Researcher: This site is a largely open beta-sheet surface, with exposed aromatic rings among polar and charged side chains. How does a small binder cover the greasy parts while satisfying the polar ones? The target is a peptidase inhibitor of family I36 from Glycomyces.

Target sequence: MAVLLAAGALALPSPATAGGVNYTMSCDDWWSGVSTTNGDDYGETVRWRSRFTSCGEHYAWVNVYYSNSSGSGSTGKKRSTTAATVGNQVTVRFYRNGVDKSWHSGCSSGCHTEWTYA

Starting minibinder, 69 residues: PPPLRKLSKEQVEFLREKLEELEELLASGAGAPPPPPEGVQVDDKEGPSSAALKTAADHLKEILRAQEQ

Co-folded model of the target and the binder:
Amino acid sequence: MAVLLAAGALALPSPATAGGVNYTMSCDDWWSGVSTTNGDDYGETVRWRSRFTSCGEHYAWVNVYYSNSSGSGSTGKKRSTTAATVGNQVTVRFYRNGVDKSWHSGCSSGCHTEWTYA
Amino acid sequence: PPPLRKLSKEQVEFLREKLEELEELLASGAGAPPPPPEGVQVDDKEGPSSAALKTAADHLKEILRAQEQ
Repeated sequence: MAVLLAAGALALPSPATAGGVNYTMSCDDWWSGVSTTNGDDYGETVRWRSRFTSCGEHYAWVNVYYSNSSGSGSTGKKRSTTAATVGNQVTVRFYRNGVDKSWHSGCSSGCHTEWTYA
Repeated sequence: PPPLRKLSKEQVEFLREKLEELEELLASGAGAPPPPPEGVQVDDKEGPSSAALKTAADHLKEILRAQEQ
């Protein structure tokens, strides 16, 4: 079962599950993204900091895509209000009825991104 | 999935401590507050949701198991 491979690797489809991903950055920080409609509807990104390295200041962000009785759309990128620092993590979560998916990164720009599906 | 690289003893211990912290938060019911109104952004002050805690804990378990090989 392929999870995440180097550039150009073949990605195998996975069964739909609770919409969560993890990504480990080259600086040993990692981040998680989730989408859920189980109880509460939201998209969320958490940047988890290692205390052994510094990747500089980074803001996590999430963009939540939704469909409900009023229509469909996205929230735009919502960014954490503080940057990740050594020893701390940051969270950004945005609630919206009818979440379909969300788009994530644990850093501000020029970064790896992932989708999660609710 | 295979780990990105072999981690130092100190890095492994840090990840074990973090995993214990995440599992304690999950066991205590962290990340299950009353739902806020639609359109509300939550950030660092609220902490990660239970879904995010579980996602991260699964990741750390995978990394740590790979280091034992």

Modeller: All the structures and binding effects discussed here are predictions, not measurements. The binder starts with two helices against the target and a short strand paired with its sheet. Each mutant is compared with the parent sequence, the best design so far.

Researcher: Take R5E/K18M/A56V. Binder Arg5 forms a salt bridge with target Asp28, Lys18 grazes target Trp30 and Gln89, and Ala56 rests on target Trp48. How does this change affinity?

Modeller: It probably lowers it. The salt bridge goes, Met18 meets target Leu5, and Val56 touches both tryptophans, but the pose shifts and binder His59 loses its hydrogen bond to target Thr24. Putting an acid near Asp28 may hurt, though no replacement is isolated.

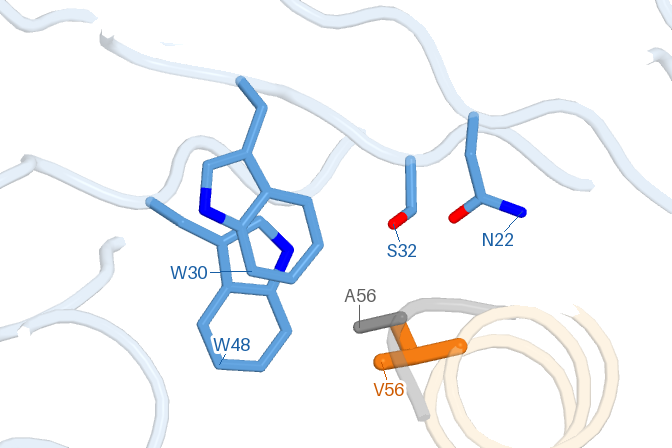
A56V near target Asn22, Trp30, Ser32 and Trp48, with the old side chain gray, the new one orange and target residues blue. Only one of the repeated predictions is pictured each time, with dashes for its possible hydrogen bonds; a bond that most other predictions lack is treated as absent in the text.

Researcher: Binder Leu22 only brushes target Trp48. What is the expected effect of L22Y?

Modeller: Essentially none is expected. The tyrosine does settle against Trp48, but that extra contact seems to add little.

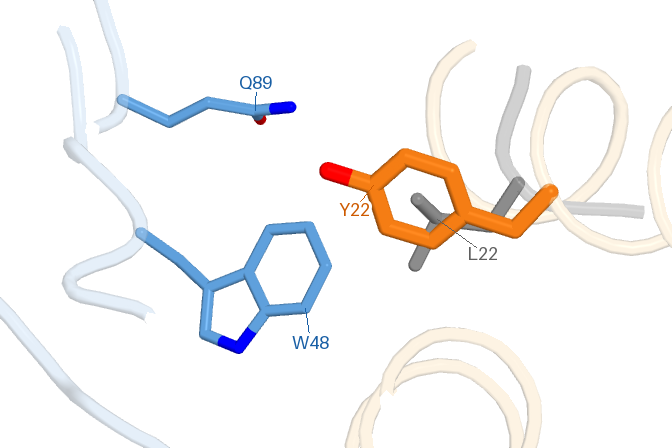
L22Y beside target Trp48 and Gln89.

Researcher: The backbone of binder Gly47 hydrogen-bonds to target Arg93, Pro48 lies on target Val46 and Trp48, and Ala56 on Trp48. Is G47L/P48D/A56V likely to be stickier?

Modeller: No, likely far less sticky, and no reliable binding arrangement emerges. Glycine and proline may set this loop's shape, and aspartate is a poor match for a hydrophobic patch, but Val56 could share the blame.

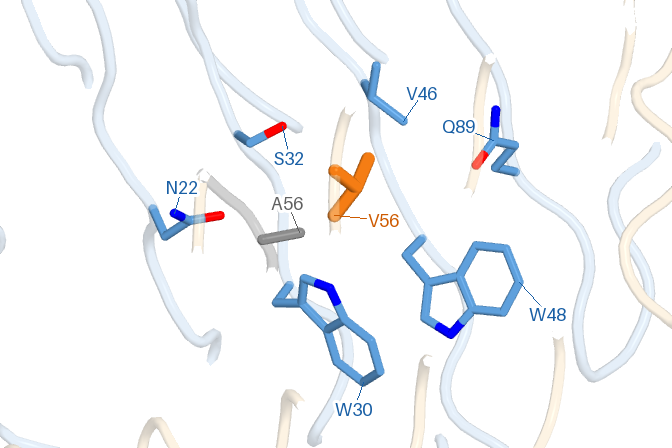
A56V with target Asn22, Trp30, Ser32, Val46, Trp48 and Gln89.

Researcher: Binder Glu10 touches target Phe52, Phe14 covers target Ser50, Arg51 and Phe52, and Pro37 skims target Tyr95. Is E10D/F14L/P37E a stronger binder?

Modeller: No, it is predicted to bind about as well. Asp10 loses steady contact, Leu14 keeps Arg51 and Phe52, and Glu37 remains marginal. Binder Leu15 now reaches Phe52, perhaps compensating.

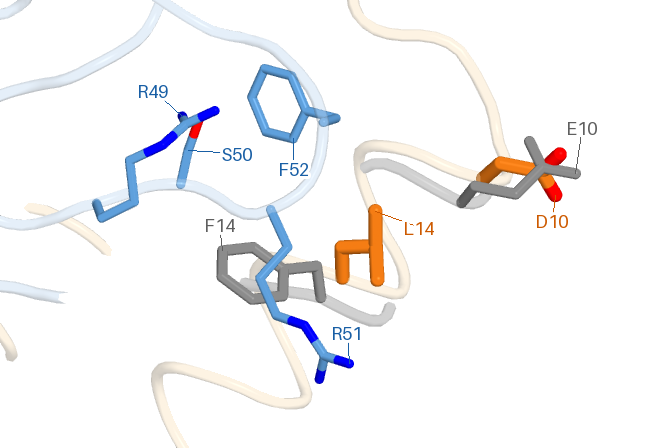
F14L and E10D by target Arg49, Ser50, Arg51 and Phe52.

Researcher: Binder Leu15 leans on target Trp30. Does L15I bind more poorly than the parent sequence?

Modeller: No, predicted binding is comparable. Isoleucine loses steady contact with Trp30, while binder Asp44 gains hydrogen bonds to target Thr81 and Thr82. The leucine contact looks dispensable.

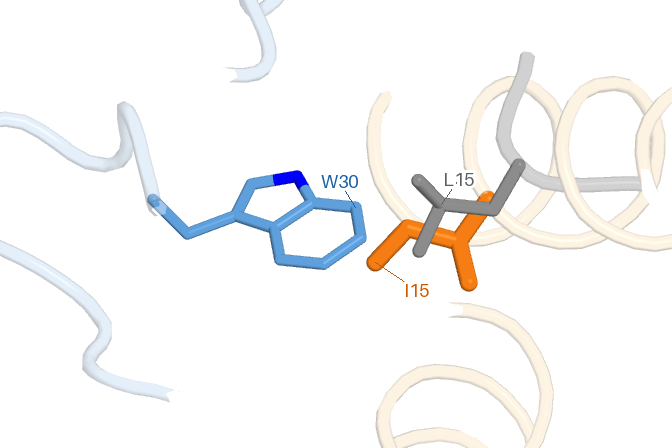
L15I near target Trp30.

Researcher: Binder Ser49 sits against target Tyr42 and hydrogen-bonds to it and to target Glu44. Is S49Y deleterious?

Modeller: Yes, severely so in the prediction, which no longer places the binder with confidence. Serine presumably fits a tight polar spot, where tyrosine's ring would crowd its neighbours and hold the hydroxyl too far out.

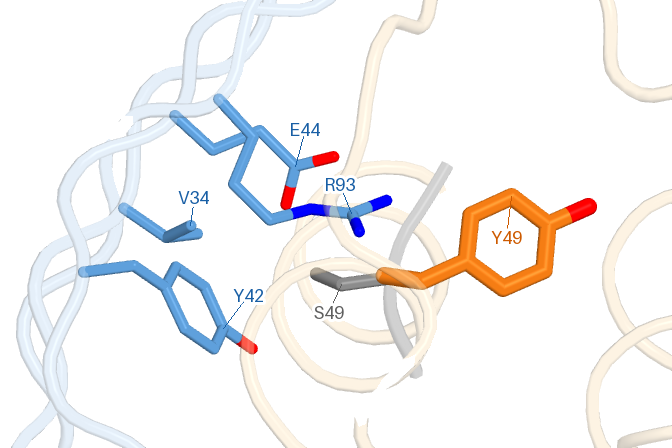
S49Y laid onto the parent's pose, with target Val34, Tyr42, Glu44 and Arg93.

Researcher: In the binder's proline-rich loop, Pro34 has no steady partner, Pro35 touches target Asp40 and Pro36 touches target Tyr95. What does P34A/P35N/P36A do to affinity?

Modeller: It probably raises it, and this becomes the parent sequence. The Ala34 backbone hydrogen-bonds to Asp40, Asn35 only grazes that residue, and Ala36 keeps Tyr95. Proline lacks a backbone NH, so replacing it frees a donor and loosens the chain. Either could help, and the three replacements share the credit.

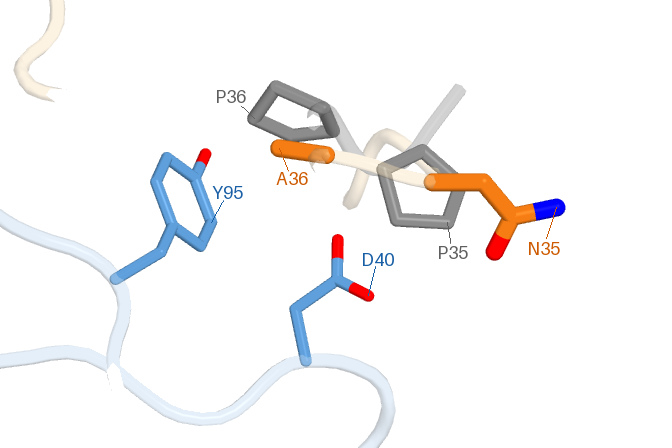
P36A and P35N beside target Asp40 and Tyr95.

Researcher: Binder Lys18 lightly touches target Trp30 and Gln89. What should I expect from K18R?

Modeller: It is expected to diminish binding. Arginine merely brushes target Asn88, and binder Thr55 loses target Val34. The charge is unchanged, so the broader guanidinium group may fit less well, though these faint contacts explain little.

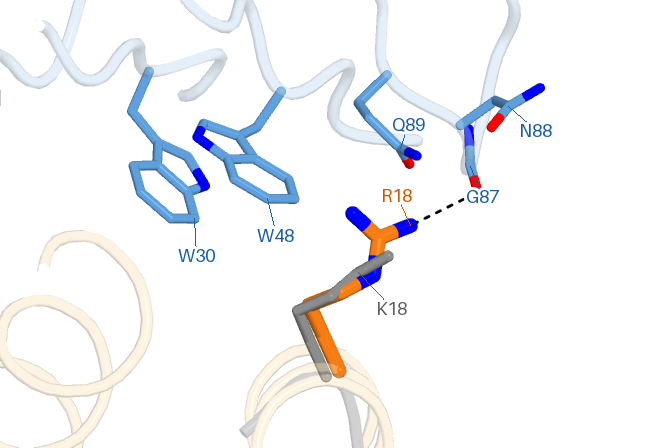
K18R among target Trp30, Trp48, Gly87, Asn88 and Gln89.

Researcher: Binder Leu15 contacts target Trp30, Ala51 contacts target Val34, and Ala52 hardly reaches target Val34, Glu44, Val46 and Trp48. Is L15G/A51S/A52S likely to be stickier?

Modeller: No, likely unchanged. Gly15 gives up Trp30, Ser51 keeps Val34, and Ser52 hydrogen-bonds to Glu44. Binder Lys18 gains a hydrogen bond to target Gln89, while the Arg5 salt bridge and Thr55's contact with Val34 go. Gains and losses may cancel.

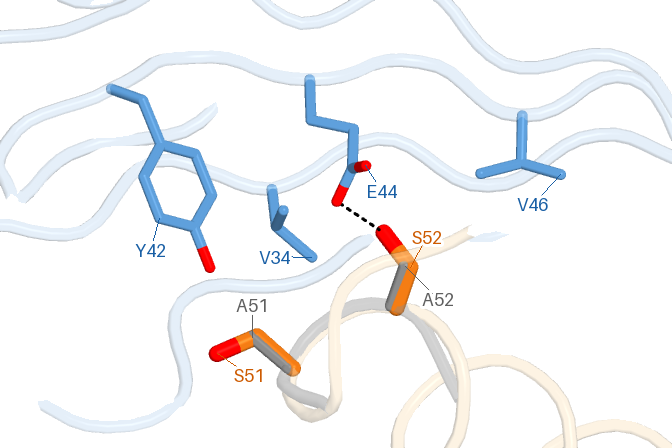
A52S and A51S near target Val34, Tyr42, Glu44 and Val46.

Researcher: With binder Ala52 barely reaching those same target residues, is A52L a stronger binder?

Modeller: Yes, it is predicted to be stronger, and it is the new parent sequence. Leucine fits against target Ser32, Gly33, Val34, Glu44, Val46 and Trp48, apparently filling a hollow that alanine leaves open. Elsewhere, binder Glu46 gains a salt bridge to target Arg93 and Asp44 leaves target Thr82. As the only replacement, the leucine earns the credit, probably by burying hydrophobic surface.

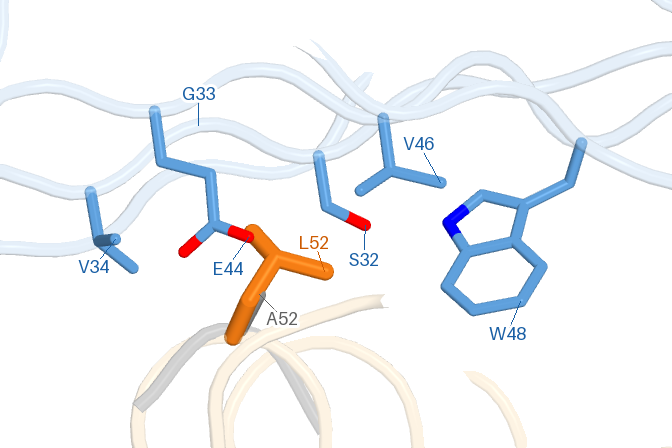
A52L with target Ser32, Gly33, Val34, Glu44, Val46 and Trp48.

Researcher: Binder Leu7 skims target Asp28, Glu21 skims target Gln89, and Ala56 rests on target Trp48. Does L7Y/E21N/A56F bind more poorly than the parent sequence?

Modeller: No, computed binding is comparable. Tyr7 lies against target Trp30 and hydrogen-bonds to it, Phe56 touches both tryptophans, and Asn21 has no steady partner. But binder Lys18 and Leu60 lose Trp30, and Thr55 loses target Val34, so the new rings seem to exchange one set of contacts for another.

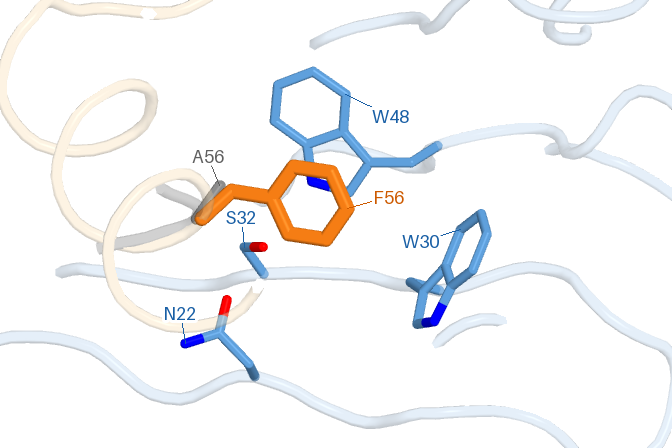
A56F near target Asn22, Trp30, Ser32 and Trp48.

Researcher: Binder Glu10 lies against target Phe52. Is E10D deleterious on its own?

Modeller: Yes, it is predicted to be. Aspartate still touches Phe52, but binder Gln11 loses that ring, and Phe14 loses target Trp30 and Gly87. The shorter side chain, also less suited to helices, may unsettle the first helix. Its earlier neutral showing comes with other replacements and a different parent, which could mask the cost.

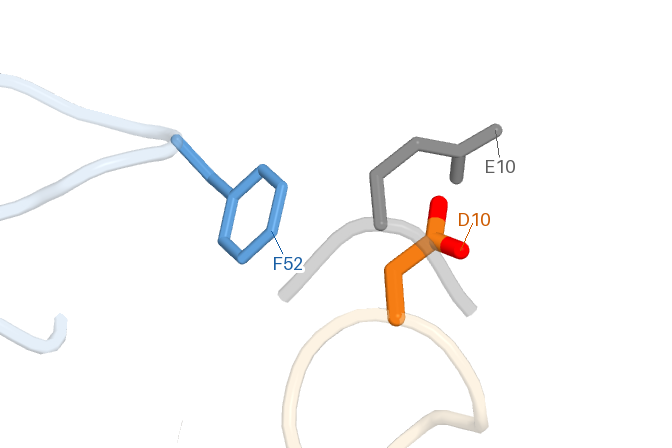
E10D beside target Phe52.

Researcher: Binder Leu4 now scarcely touches target Thr24. How does L4F change affinity?

Modeller: It probably leaves it unchanged. Phenylalanine is just as loosely engaged with Thr24, so the added bulk seems to find nothing to fill.

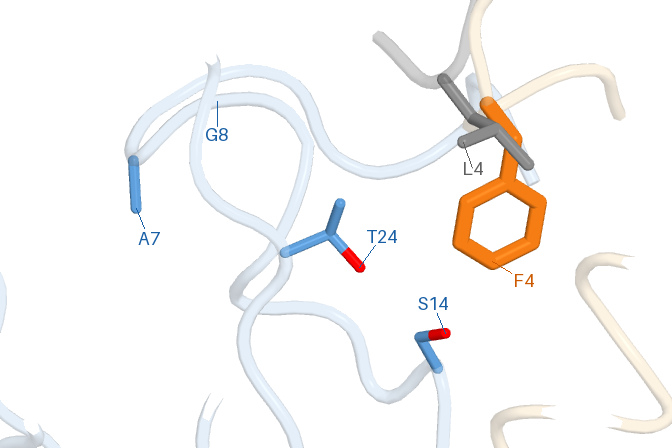
L4F with target Ala7, Gly8, Ser14 and Thr24.

Researcher: Binder Gln11 hydrogen-bonds to target Asp28 and touches target Phe52, Glu17 forms a salt bridge with target Arg51, and Ile63 grazes target Thr24. What is the expected effect of Q11N/E17Q/I63H?

Modeller: Weaker binding is expected. The shorter Asn11 barely reaches its partners, neutral Gln17 loses the salt bridge, and His63 stays peripheral. Binder Phe14, Leu15 and Lys18 also come off target Trp30. The lost polar links are plausible causes, but neither is isolated.

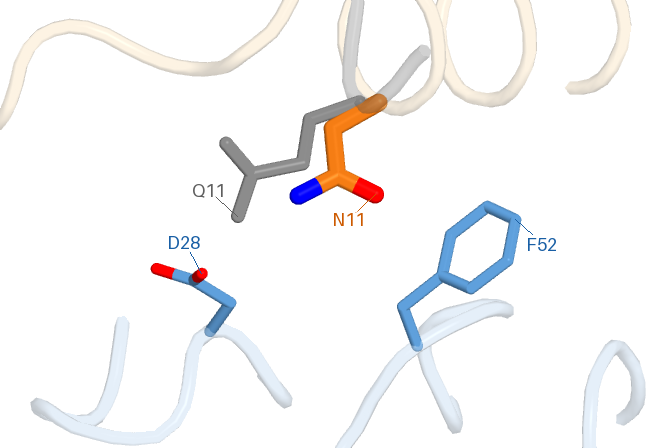
Q11N near target Asp28 and Phe52.

Researcher: Binder Phe14 contacts target Trp30, Ser50, Arg51, Phe52 and Gly87, and Glu20 has no steady partner. His59 touches target Asn22 and Trp30 and hydrogen-bonds to target Thr24. Is F14E/E20A/H59Y likely to be stickier?

Modeller: Yes, likely stickier, and it becomes the parent sequence. Glu14 stays against Ser50, Arg51 and Phe52, adding hydrogen bonds to Ser50 and the Arg51 backbone. Tyr59 keeps histidine's contacts and also bonds to the Thr24 backbone, while Ala20 remains out of contact. Binder Ala56 gains Trp30 as Leu15 and Lys18 lose it, and Pro3 and Pro33 reach target Thr24 and Tyr42. Better polar matching may explain the gain, but it belongs to the set.

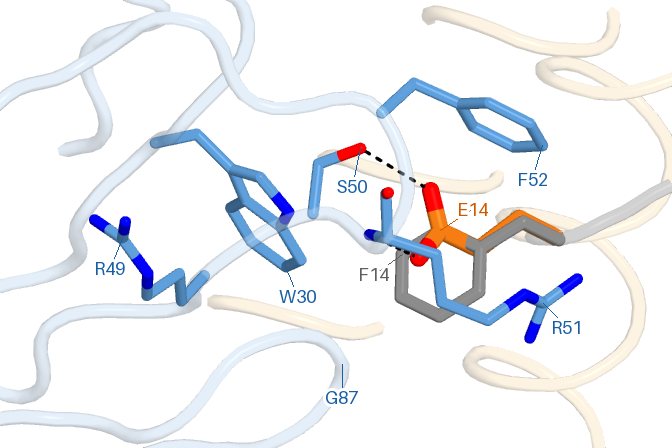
F14E with target Trp30, Arg49, Ser50, Arg51, Phe52 and Gly87.

Researcher: Binder Glu46 has no steady target contact in this parent. Is E46H a stronger binder?

Modeller: No, it is predicted to bind about as well. Histidine finds no lasting partner either, and binder Pro33 slips off target Tyr42. Glu46's earlier salt bridge to target Arg93 thus looks incidental.

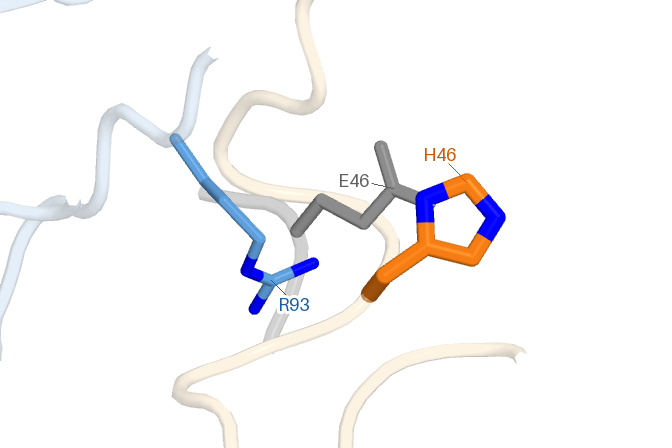
E46H near target Arg93.

Researcher: Which design comes out best overall?

Modeller: The one carrying P34A/P35N/P36A, A52L and F14E/E20A/H59Y. It is predicted to bind far better than the start, with a confidently modelled interface.

Final sequence: PPPLRKLSKEQVEELREKLAELEELLASGAGAPANAPEGVQVDDKEGPSSALLKTAADYLKEILRAQEQ

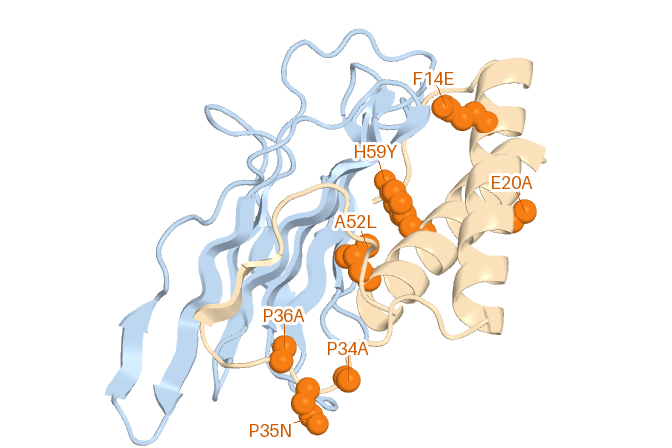
The whole final complex, with the target pale blue, the binder pale orange and side chains that differ from the start as orange spheres.

Researcher: What does this target want from a binder?

Modeller: The predictions favor leucine at binder position 52, filling the hollow by target Val34, Val46 and Trp48, and a small hydrogen-bonding serine at 49 for target Tyr42 and Glu44. They retain binder Gly47 and Pro48, along with backbone pairing from Gly39, Val40, Val42 and Asp44 to target Tyr95, Arg93 and Thr91. Binder Glu38 adds a salt bridge to target Arg96, although that bridge and the pairing are never probed directly.

On the first helix they favor long polar side chains: Glu10 and Gln11 by target Phe52, Glu14 and Glu17 by target Ser50 and Arg51, and Lys18 by target Gln89. On the second, binder Ala56, Tyr59 and Leu60 cover target Trp30, with the tyrosine bonding to target Thr24. Glu14, Tyr59 and the removal of prolines 34 to 36 are supported only as parts of combined mutants.

They argue against a bulky ring at binder position 49, aspartate at 10 and arginine at 18, and less certainly against remaking 47 and 48 or giving up the polar links at 5, 11 and 17. New aromatic rings at 4, 7, 22 and 56 bring no predicted gain in the mutants tried, so added bulk seems to pay only where the target leaves a space to fill.